Scientist: A tyrosine near the start of the target chain takes hydrogen bonds from both a side chain and the backbone of our nanobody. The target is a bacterial Protein NO VEIN C-terminal domain-containing protein, possibly a single domain of it.

The target sequence is: MRPDGGYVIEIKGVADNGATDAAYYNPRSIHVAKAQASREGSTIKLYIELRDVNYPGSHYVLSYDPKTDQLNGTYYQAVAKETYEIFFERMK

The starting nanobody is: QLQLVESGGGLVQAGGSLRLSCTASGSADNMGWFRQGPGKEREFVAVINVDDGTTYYVDSVKGRFTISRDNAKNTLYLQMNSLKSEDTAVYYCAAEVIPDKGYKYWGKGTRVTVSS

The predicted pose of the binder on its target:
């Protein structure tokens, strides 16, 4: 969950090629057009692209930090054409 | 320019109930409640989508708190049941107008104190 607004990523599964089954909520379900996990060195990366009403290609570029158990990175808000530094913390 | 005014805070015994209200002067995409406890950072509590009524709650309040909205009065509510001392905080009404940009419109807050 992004604690600044209660936005939720759900990772349901990751295929061998990194294709990711993800859902996104604010709080309604927002269509995930593409989700991709990858590894850059020792770092797990996650890309999530949103395409829905008011989400015309908005996307997350995230890295997993095992020390904090958080996803850190950026959100591109495609309507405003602005990029924000953000993080997600794990939910129970 | 969106204005938000909270009311309904007060002193209540643990196990008690309280209902907060927030009147809005305009429209938003999502409306929500945040809280800040003594010596703590402000935390997200609950949100409702203005159009379809979808809700979400943090786990610590799920099943005890209910967020709702009266469209005719443009008023947001937080029904708080089974209150605990850890619920003691200033509660803020907030509104999000640009999706996932974050909450840019805030009320002044209403204080809730839960006594043991």
């Amino acid at each position: 969950m992004r604690p600044d607004g209660g936005y939720v990523i759900e990772i349901k599964g990751v295929a061998d090629n990194g294709a990711t089954d993800a859902a996104y909520y604010n709080p309604r379900s927002i269509h995930v057009a593409k989700a991709q996990a990858s590894r850059e060195g020792s770092t797990i990366k996650l890309y999530i692209e949103l395409r829905d009403v008011n989400y015309p290609g908005s996307h997350y570029v995230l890295s997993y930090d095992p020390k904090t158990d958080q996803l850190n990175g950026t959100y591109y808000q495609a309507v405003a054409k602005e990029t924000y530094e953000i993080f997600f913390e794990r939910m129970k | 320019q969106l204005q938000l005014v909270e009311s309904g805070g007060g002193l209540v015994q643990a196990g008690g109930s309280l209902r907060l209200s927030c009147t809005a002067s305009g429209s938003a995409d999502n409306m929500g409640w945040f809280r800040q406890g003594p010596g703590k950072e402000r935390e997200f509590v609950a949100v409702i989508n203005v159009d379809d009524g979808t809700t979400y709650y943090v786990d610590s309040v799920k099943g005890r708190f209910t967020i709702s909205r009266d469209n005719a009065k443009n008023t947001l509510y937080l029904q708080m049941n089974s209150l605990k001392s850890e619920d003691t905080a200033v509660y803020y009404c907030a509104a999000e107008v640009i999706p996932d940009k974050g909450y840019k419109y805030w009320g002044k807050g209403t204080r809730v104190t839960v006594s043991s």

How do they meet?

Colleague: That tyrosine is target Y7, numbering each chain sequentially rather than by an antibody scheme, and its partners are binder E96 and G102. The binder loop between them reaches target Y55, Q77 and Y84, while binder V47, N49 and T54 rest against target P27. All the structures are computed, and every change in binding is a prediction rather than a measurement.

Scientist: What comes of the first round, with binder replacements D100G and K101R?

Colleague: Predicted binding is stronger, and this becomes the current lead. D100 lies among target Y7, Y24, N26, Y55 and Y75, with hydrogen bonds to several. Glycine keeps only the backbone bond to target R2. Arginine, like lysine, forms a salt bridge with target E82 and leans on Y84, and binder Y56 and I98 pick up target G6 and A80, respectively. Burying aspartate's charge may cost more than its bonds repay, but neither replacement can be credited alone.

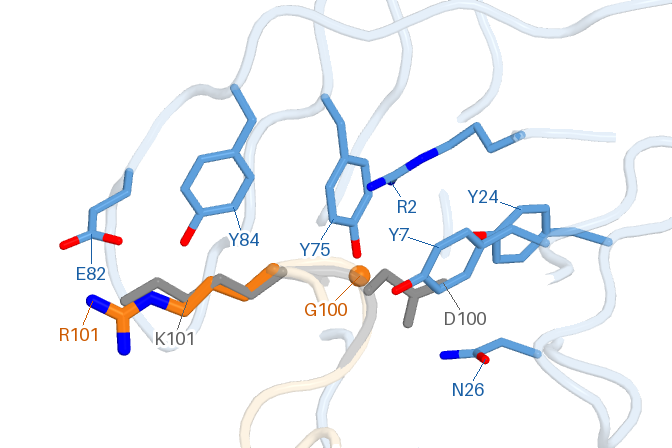
D100G and K101R, with old side chains gray, new ones orange, and target R2, Y7, Y24, N26, Y75, E82 and Y84 blue. Dashes in these pictures mark polar contacts in a single prediction; the description keeps to bonds found in a majority of the models.

Scientist: What about N30F?

Colleague: The predicted effect is strongly negative. Binder N30 hydrogen-bonds to the backbone and side chain of N26 in a target loop. With phenylalanine, the nanobody cannot be placed reliably, plausibly because a bulky ring cannot supply the amide's bonds.

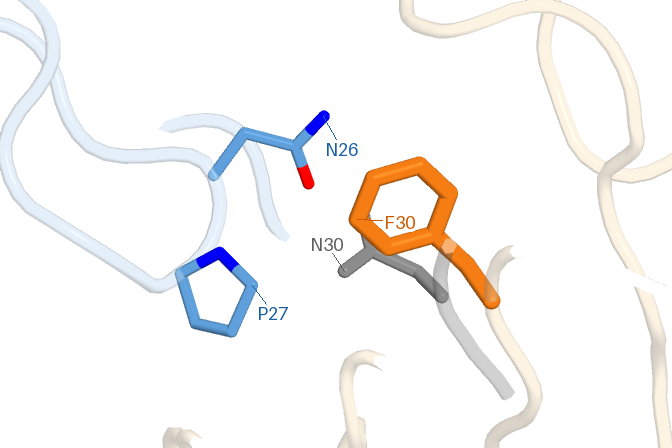
N30F beside target N26 and P27.

Scientist: And I48M together with P99W?

Colleague: That is a poorer predicted binder. Either residue at 48 only grazes target P27. P99 rests on target Y55 and bonds through its backbone to Q77. Tryptophan keeps Y55, spreads onto target N26, R28 and I30, and trades the Q77 bond for bonds to N54 and N26. Binder Y56 also loses target M1 and G6. The binder may be shifting unfavorably, though the replacements' effects cannot be separated.

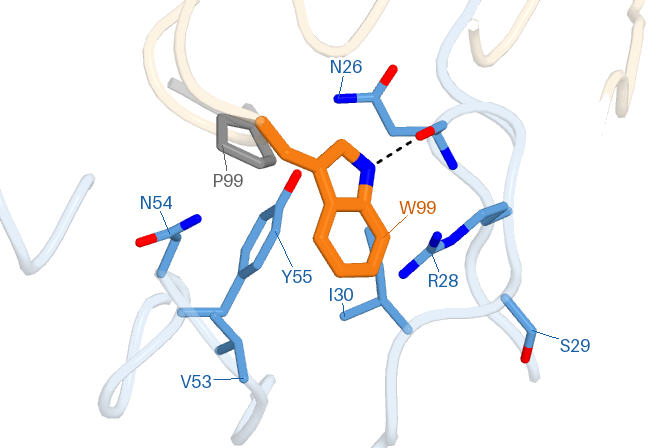
P99W near target N26, R28, I30, N54 and Y55, with the old binder laid onto the new pose.

Scientist: How do E96S and P99L fare as a pair?

Colleague: They are predicted to be highly deleterious. In the current lead, E96 hydrogen-bonds to target Y7 and N26, while P99 meets Y55 and Q77. The variant has no trustworthy bound structure, and this round alone cannot divide the blame.

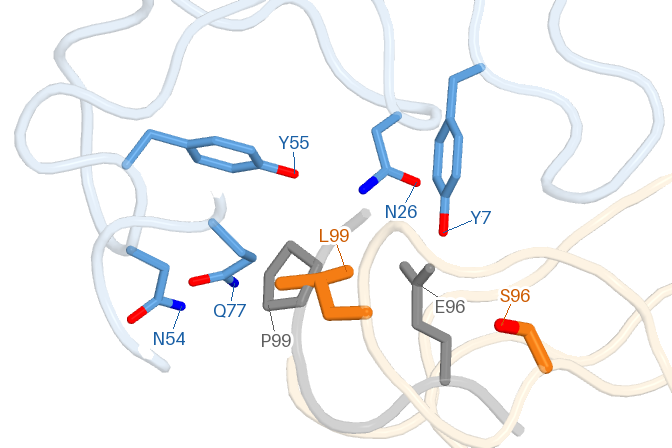
E96S and P99L with target Y7, N26, N54, Y55 and Q77.

Scientist: What does R101T do?

Colleague: Predicted binding is weaker. Threonine still touches target Y84 and adds Q77, but the salt bridge to E82 disappears. A short, neutral side chain seems less suited to that acidic strand residue than a long, positive one.

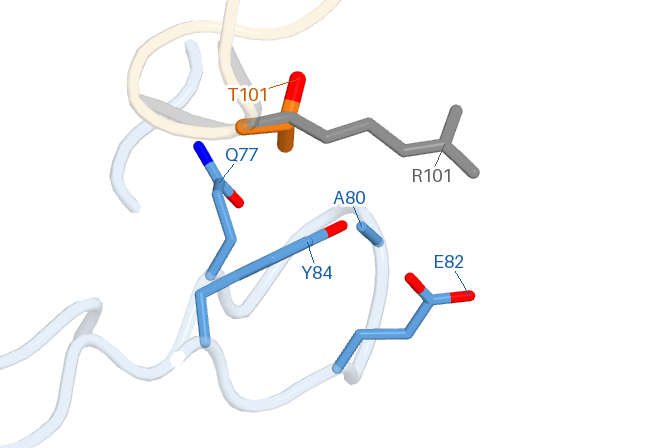
R101T with target Q77, A80, E82 and Y84.

Scientist: And E96S by itself?

Colleague: It gives a much poorer predicted binder, so this replacement does harm even without P99L. No dependable arrangement emerges. Serine is probably too short to reach target Y7 and N26 as the glutamate does.

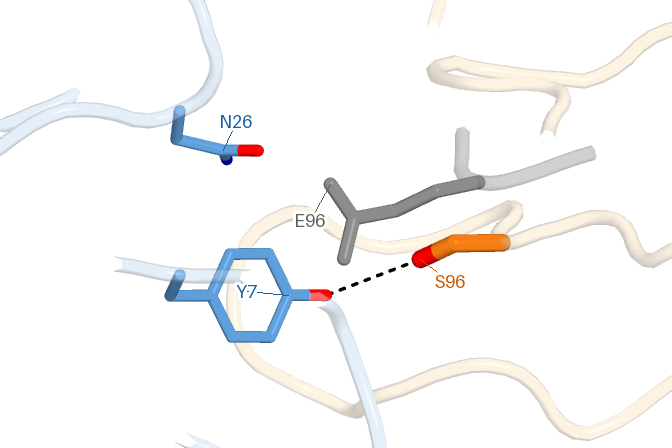
E96S beside target Y7 and N26.

Scientist: What happens with G100L?

Colleague: Predicted binding is far weaker. Glycine bonds to target R2 through its backbone, whereas the leucine variant finds no convincing fit. The nearby target tyrosines might seem to welcome a hydrophobic group, but leucine may crowd them or disfavor a backbone shape that glycine allows.

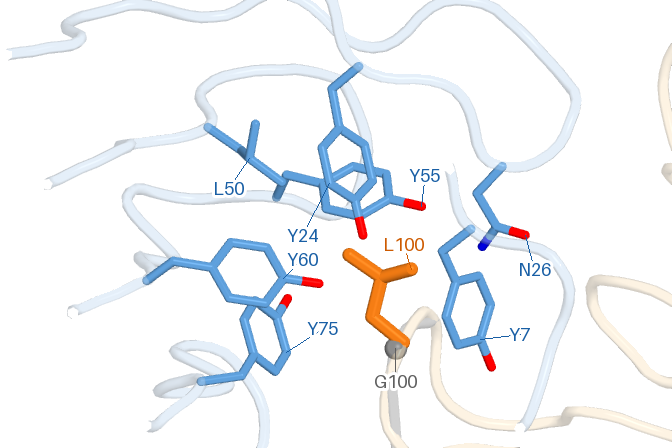
G100L among target Y7, Y24, N26, L50, Y55, Y60 and Y75.

Scientist: How about combining I98W and P99F?

Colleague: The predicted effect is negative, and large. Binder I98 lies against target Q77 and A80, while tryptophan makes no lasting contact. F99 keeps target Y55, extends to N26, R28 and I30, and switches its backbone bond from Q77 to N54, much as W99 does. Letting go of Q77 may be the cost, but either replacement could be responsible.

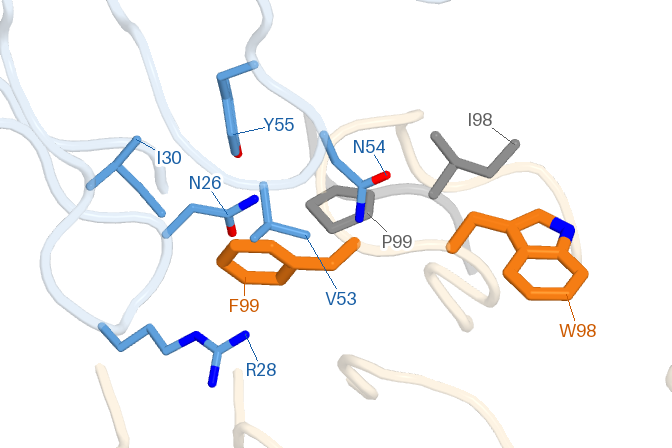
I98W and P99F near target N26, R28, I30, N54 and Y55, with the old binder laid onto the new pose.

Scientist: What follows from N49E?

Colleague: It is predicted to be deleterious. Binder N49 sits against target P27, and glutamate keeps that contact while adding a salt bridge to R28. The contacts don't explain the result, and they show that a new charge pair is no guarantee of improvement.

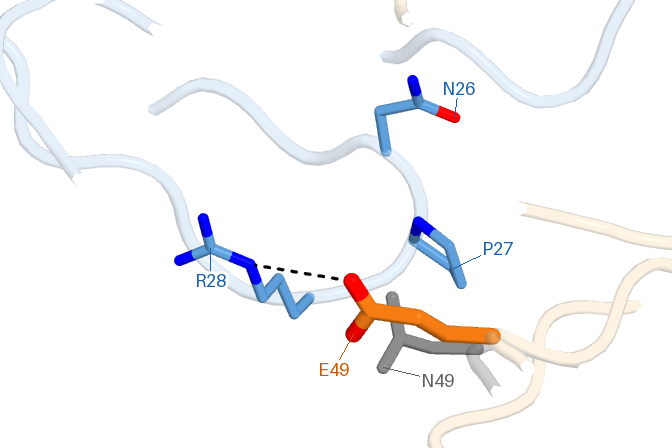
N49E beside target N26, P27 and R28.

Scientist: What about E96L?

Colleague: Predicted binding is much weaker, and the nanobody's placement becomes uncertain. Leucine could in principle lie against target Y7, but it cannot reproduce glutamate's hydrogen bonds to Y7 and N26, which suggests that packing alone is insufficient.

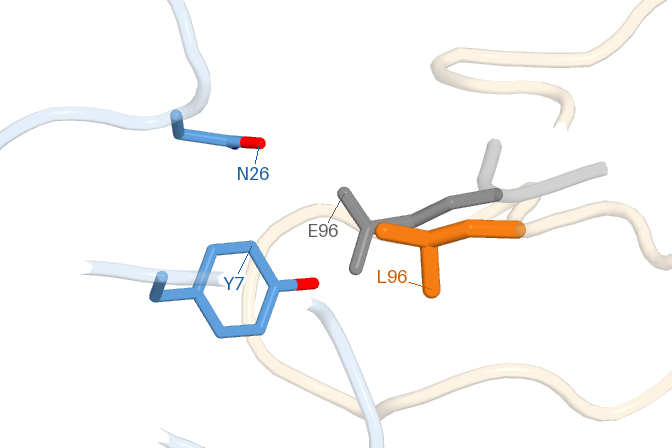
E96L with target Y7 and N26.

Scientist: And E96Y?

Colleague: This too is a far poorer predicted binder, with no reliable structure to inspect. Tyrosine can hydrogen-bond, but its rigid ring presumably cannot present the hydroxyl where glutamate meets target Y7 and N26. Small polar, aliphatic and aromatic substitutes all fall short, pointing to the carboxylate and its reach.

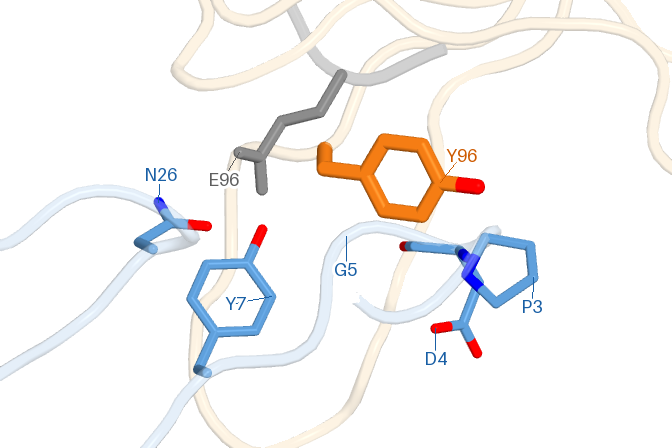
E96Y near target P3, D4, G5, Y7 and N26.

Scientist: How does T54S turn out?

Colleague: The predicted effect is positive, and it joins D100G and K101R in the current lead. Threonine rests on target P27 and R28. Serine gives up P27, stays against R28 and hydrogen-bonds to its backbone, while binder D52 gains a salt bridge to the same arginine. Removing the methyl group may let the hydroxyl settle closer to this target loop.

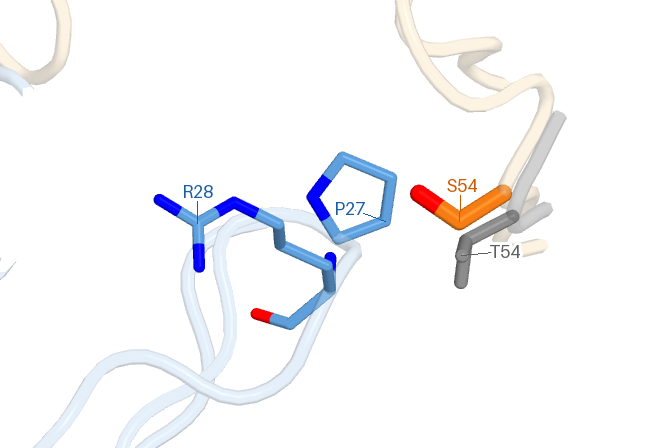
T54S beside target P27 and R28.

Scientist: What does G102K do to that design?

Colleague: It is predicted to be strongly deleterious. Glycine's backbone bond to target Y7 is lost, and lysine merely brushes the acidic D4 and E85. Despite some new contacts elsewhere, the bridge from binder D52 to target R28 also goes. A side chain here may push the backbone away from Y7.

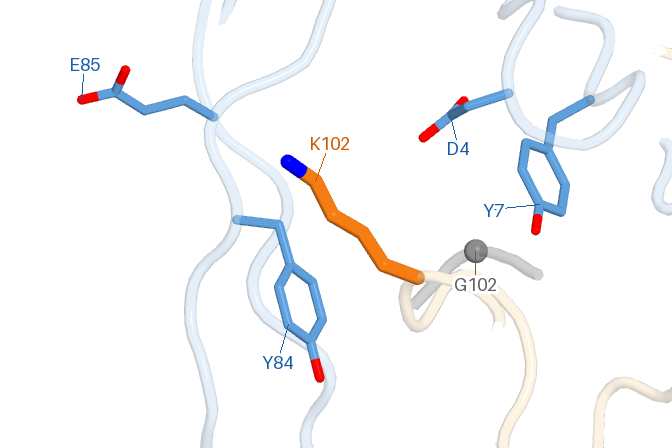
G102K with target D4, Y7, Y84 and E85.

Scientist: And R101Y?

Colleague: Predicted binding is far weaker. Arginine's contacts with target E82 and Y84 give way to packing against Q77 and A80, with a hydrogen bond to the A80 backbone. Binder I98 loses target Q77, G100 loses its bond to R2, and D52 loses its bridge to R28. Like threonine, tyrosine removes the charge, and its ring may also displace its neighbors.

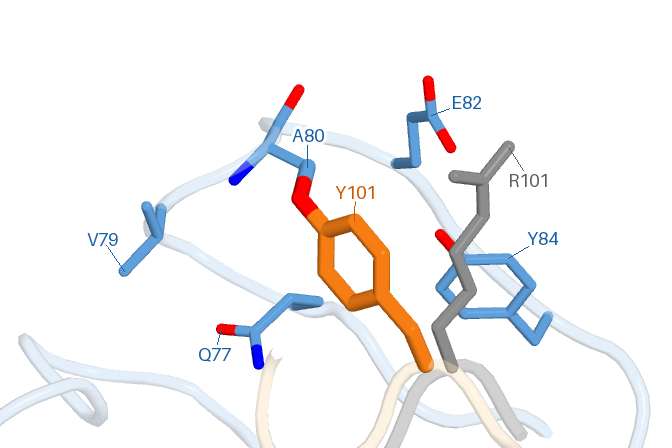
R101Y among target Q77, V79, A80, E82 and Y84.

Scientist: What is the result of G102Y?

Colleague: The predicted effect is sharply negative. Tyrosine finds no stable partner, the backbone bond to target Y7 vanishes, and binder D52 again parts from target R28. A new hydrogen bond from binder R101 to target Y84 does not compensate. Since lysine behaves similarly, glycine's small size or backbone freedom probably matters.

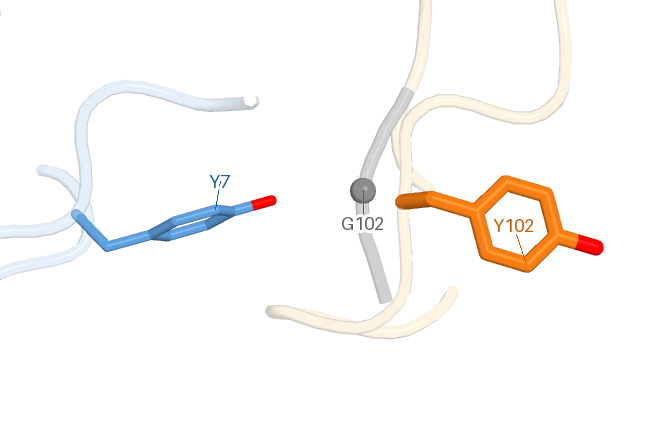
G102Y beside target Y7.

Scientist: How about P99Y?

Colleague: It is predicted to be beneficial and is carried into the current lead. Tyrosine keeps proline's contact with target Y55 and its backbone bond to Q77, and adds packing against N54. Proline also touches N54 in some poorer variants, so that contact alone is an incomplete explanation. An aromatic ring may suit this position when the Q77 bond survives. It is lost with tryptophan and phenylalanine, although each of those comes with a second replacement.

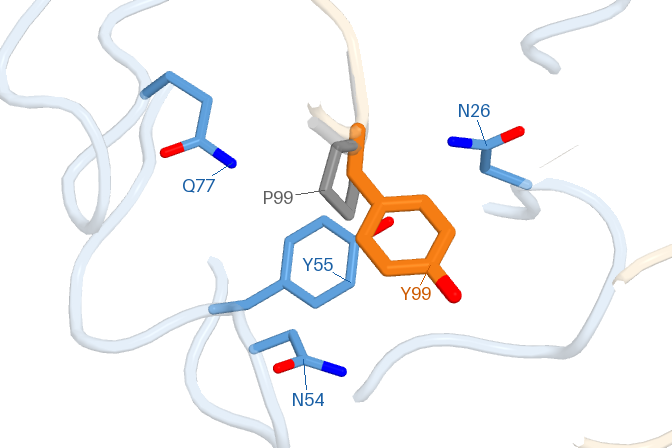
P99Y with target N26, N54, Y55 and Q77.

Scientist: Which design is best overall?

Colleague: The one carrying T54S, P99Y, D100G and K101R. It is a far better predicted binder than the starting nanobody, and its interface is modelled with confidence.

Its sequence is: QLQLVESGGGLVQAGGSLRLSCTASGSADNMGWFRQGPGKEREFVAVINVDDGSTYYVDSVKGRFTISRDNAKNTLYLQMNSLKSEDTAVYYCAAEVIYGRGYKYWGKGTRVTVSS

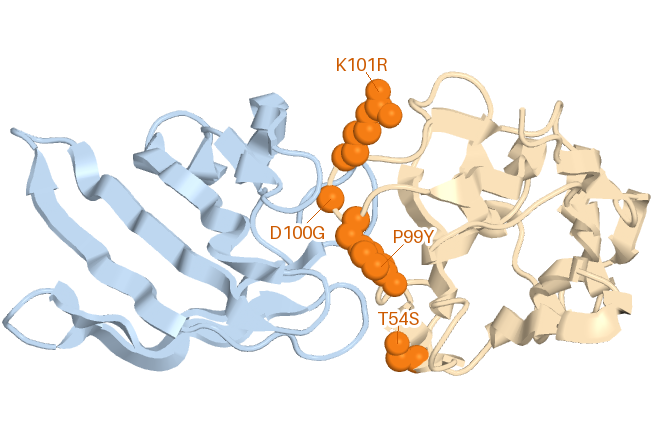
The whole final complex, with the target pale blue, the binder pale orange and the side chains that differ from the start as orange spheres.

Scientist: So what does this target want from a binder?

Colleague: The predictions favor glutamate at binder position 96 and glycine at 102, both hydrogen-bonded to target Y7, with asparagine at 30 bonded to target N26. They favor I98 and Y99 holding target Q77, with the tyrosine against N54 and Y55, followed by glycine at 100 and arginine at 101. That arginine lies on target Y84, but its E82 salt bridge is absent from the final model, so charge may be only part of its value. At the target's P27 and R28 loop, they prefer a small serine at 54 and a neutral asparagine at 49, with D52 supplying the salt bridge.

They disfavor giving up the carboxylate at 96, adding bulk at 30, 100 or 102, putting threonine or tyrosine at 101, and ring replacements around 98 and 99 that sacrifice the hold on target Q77.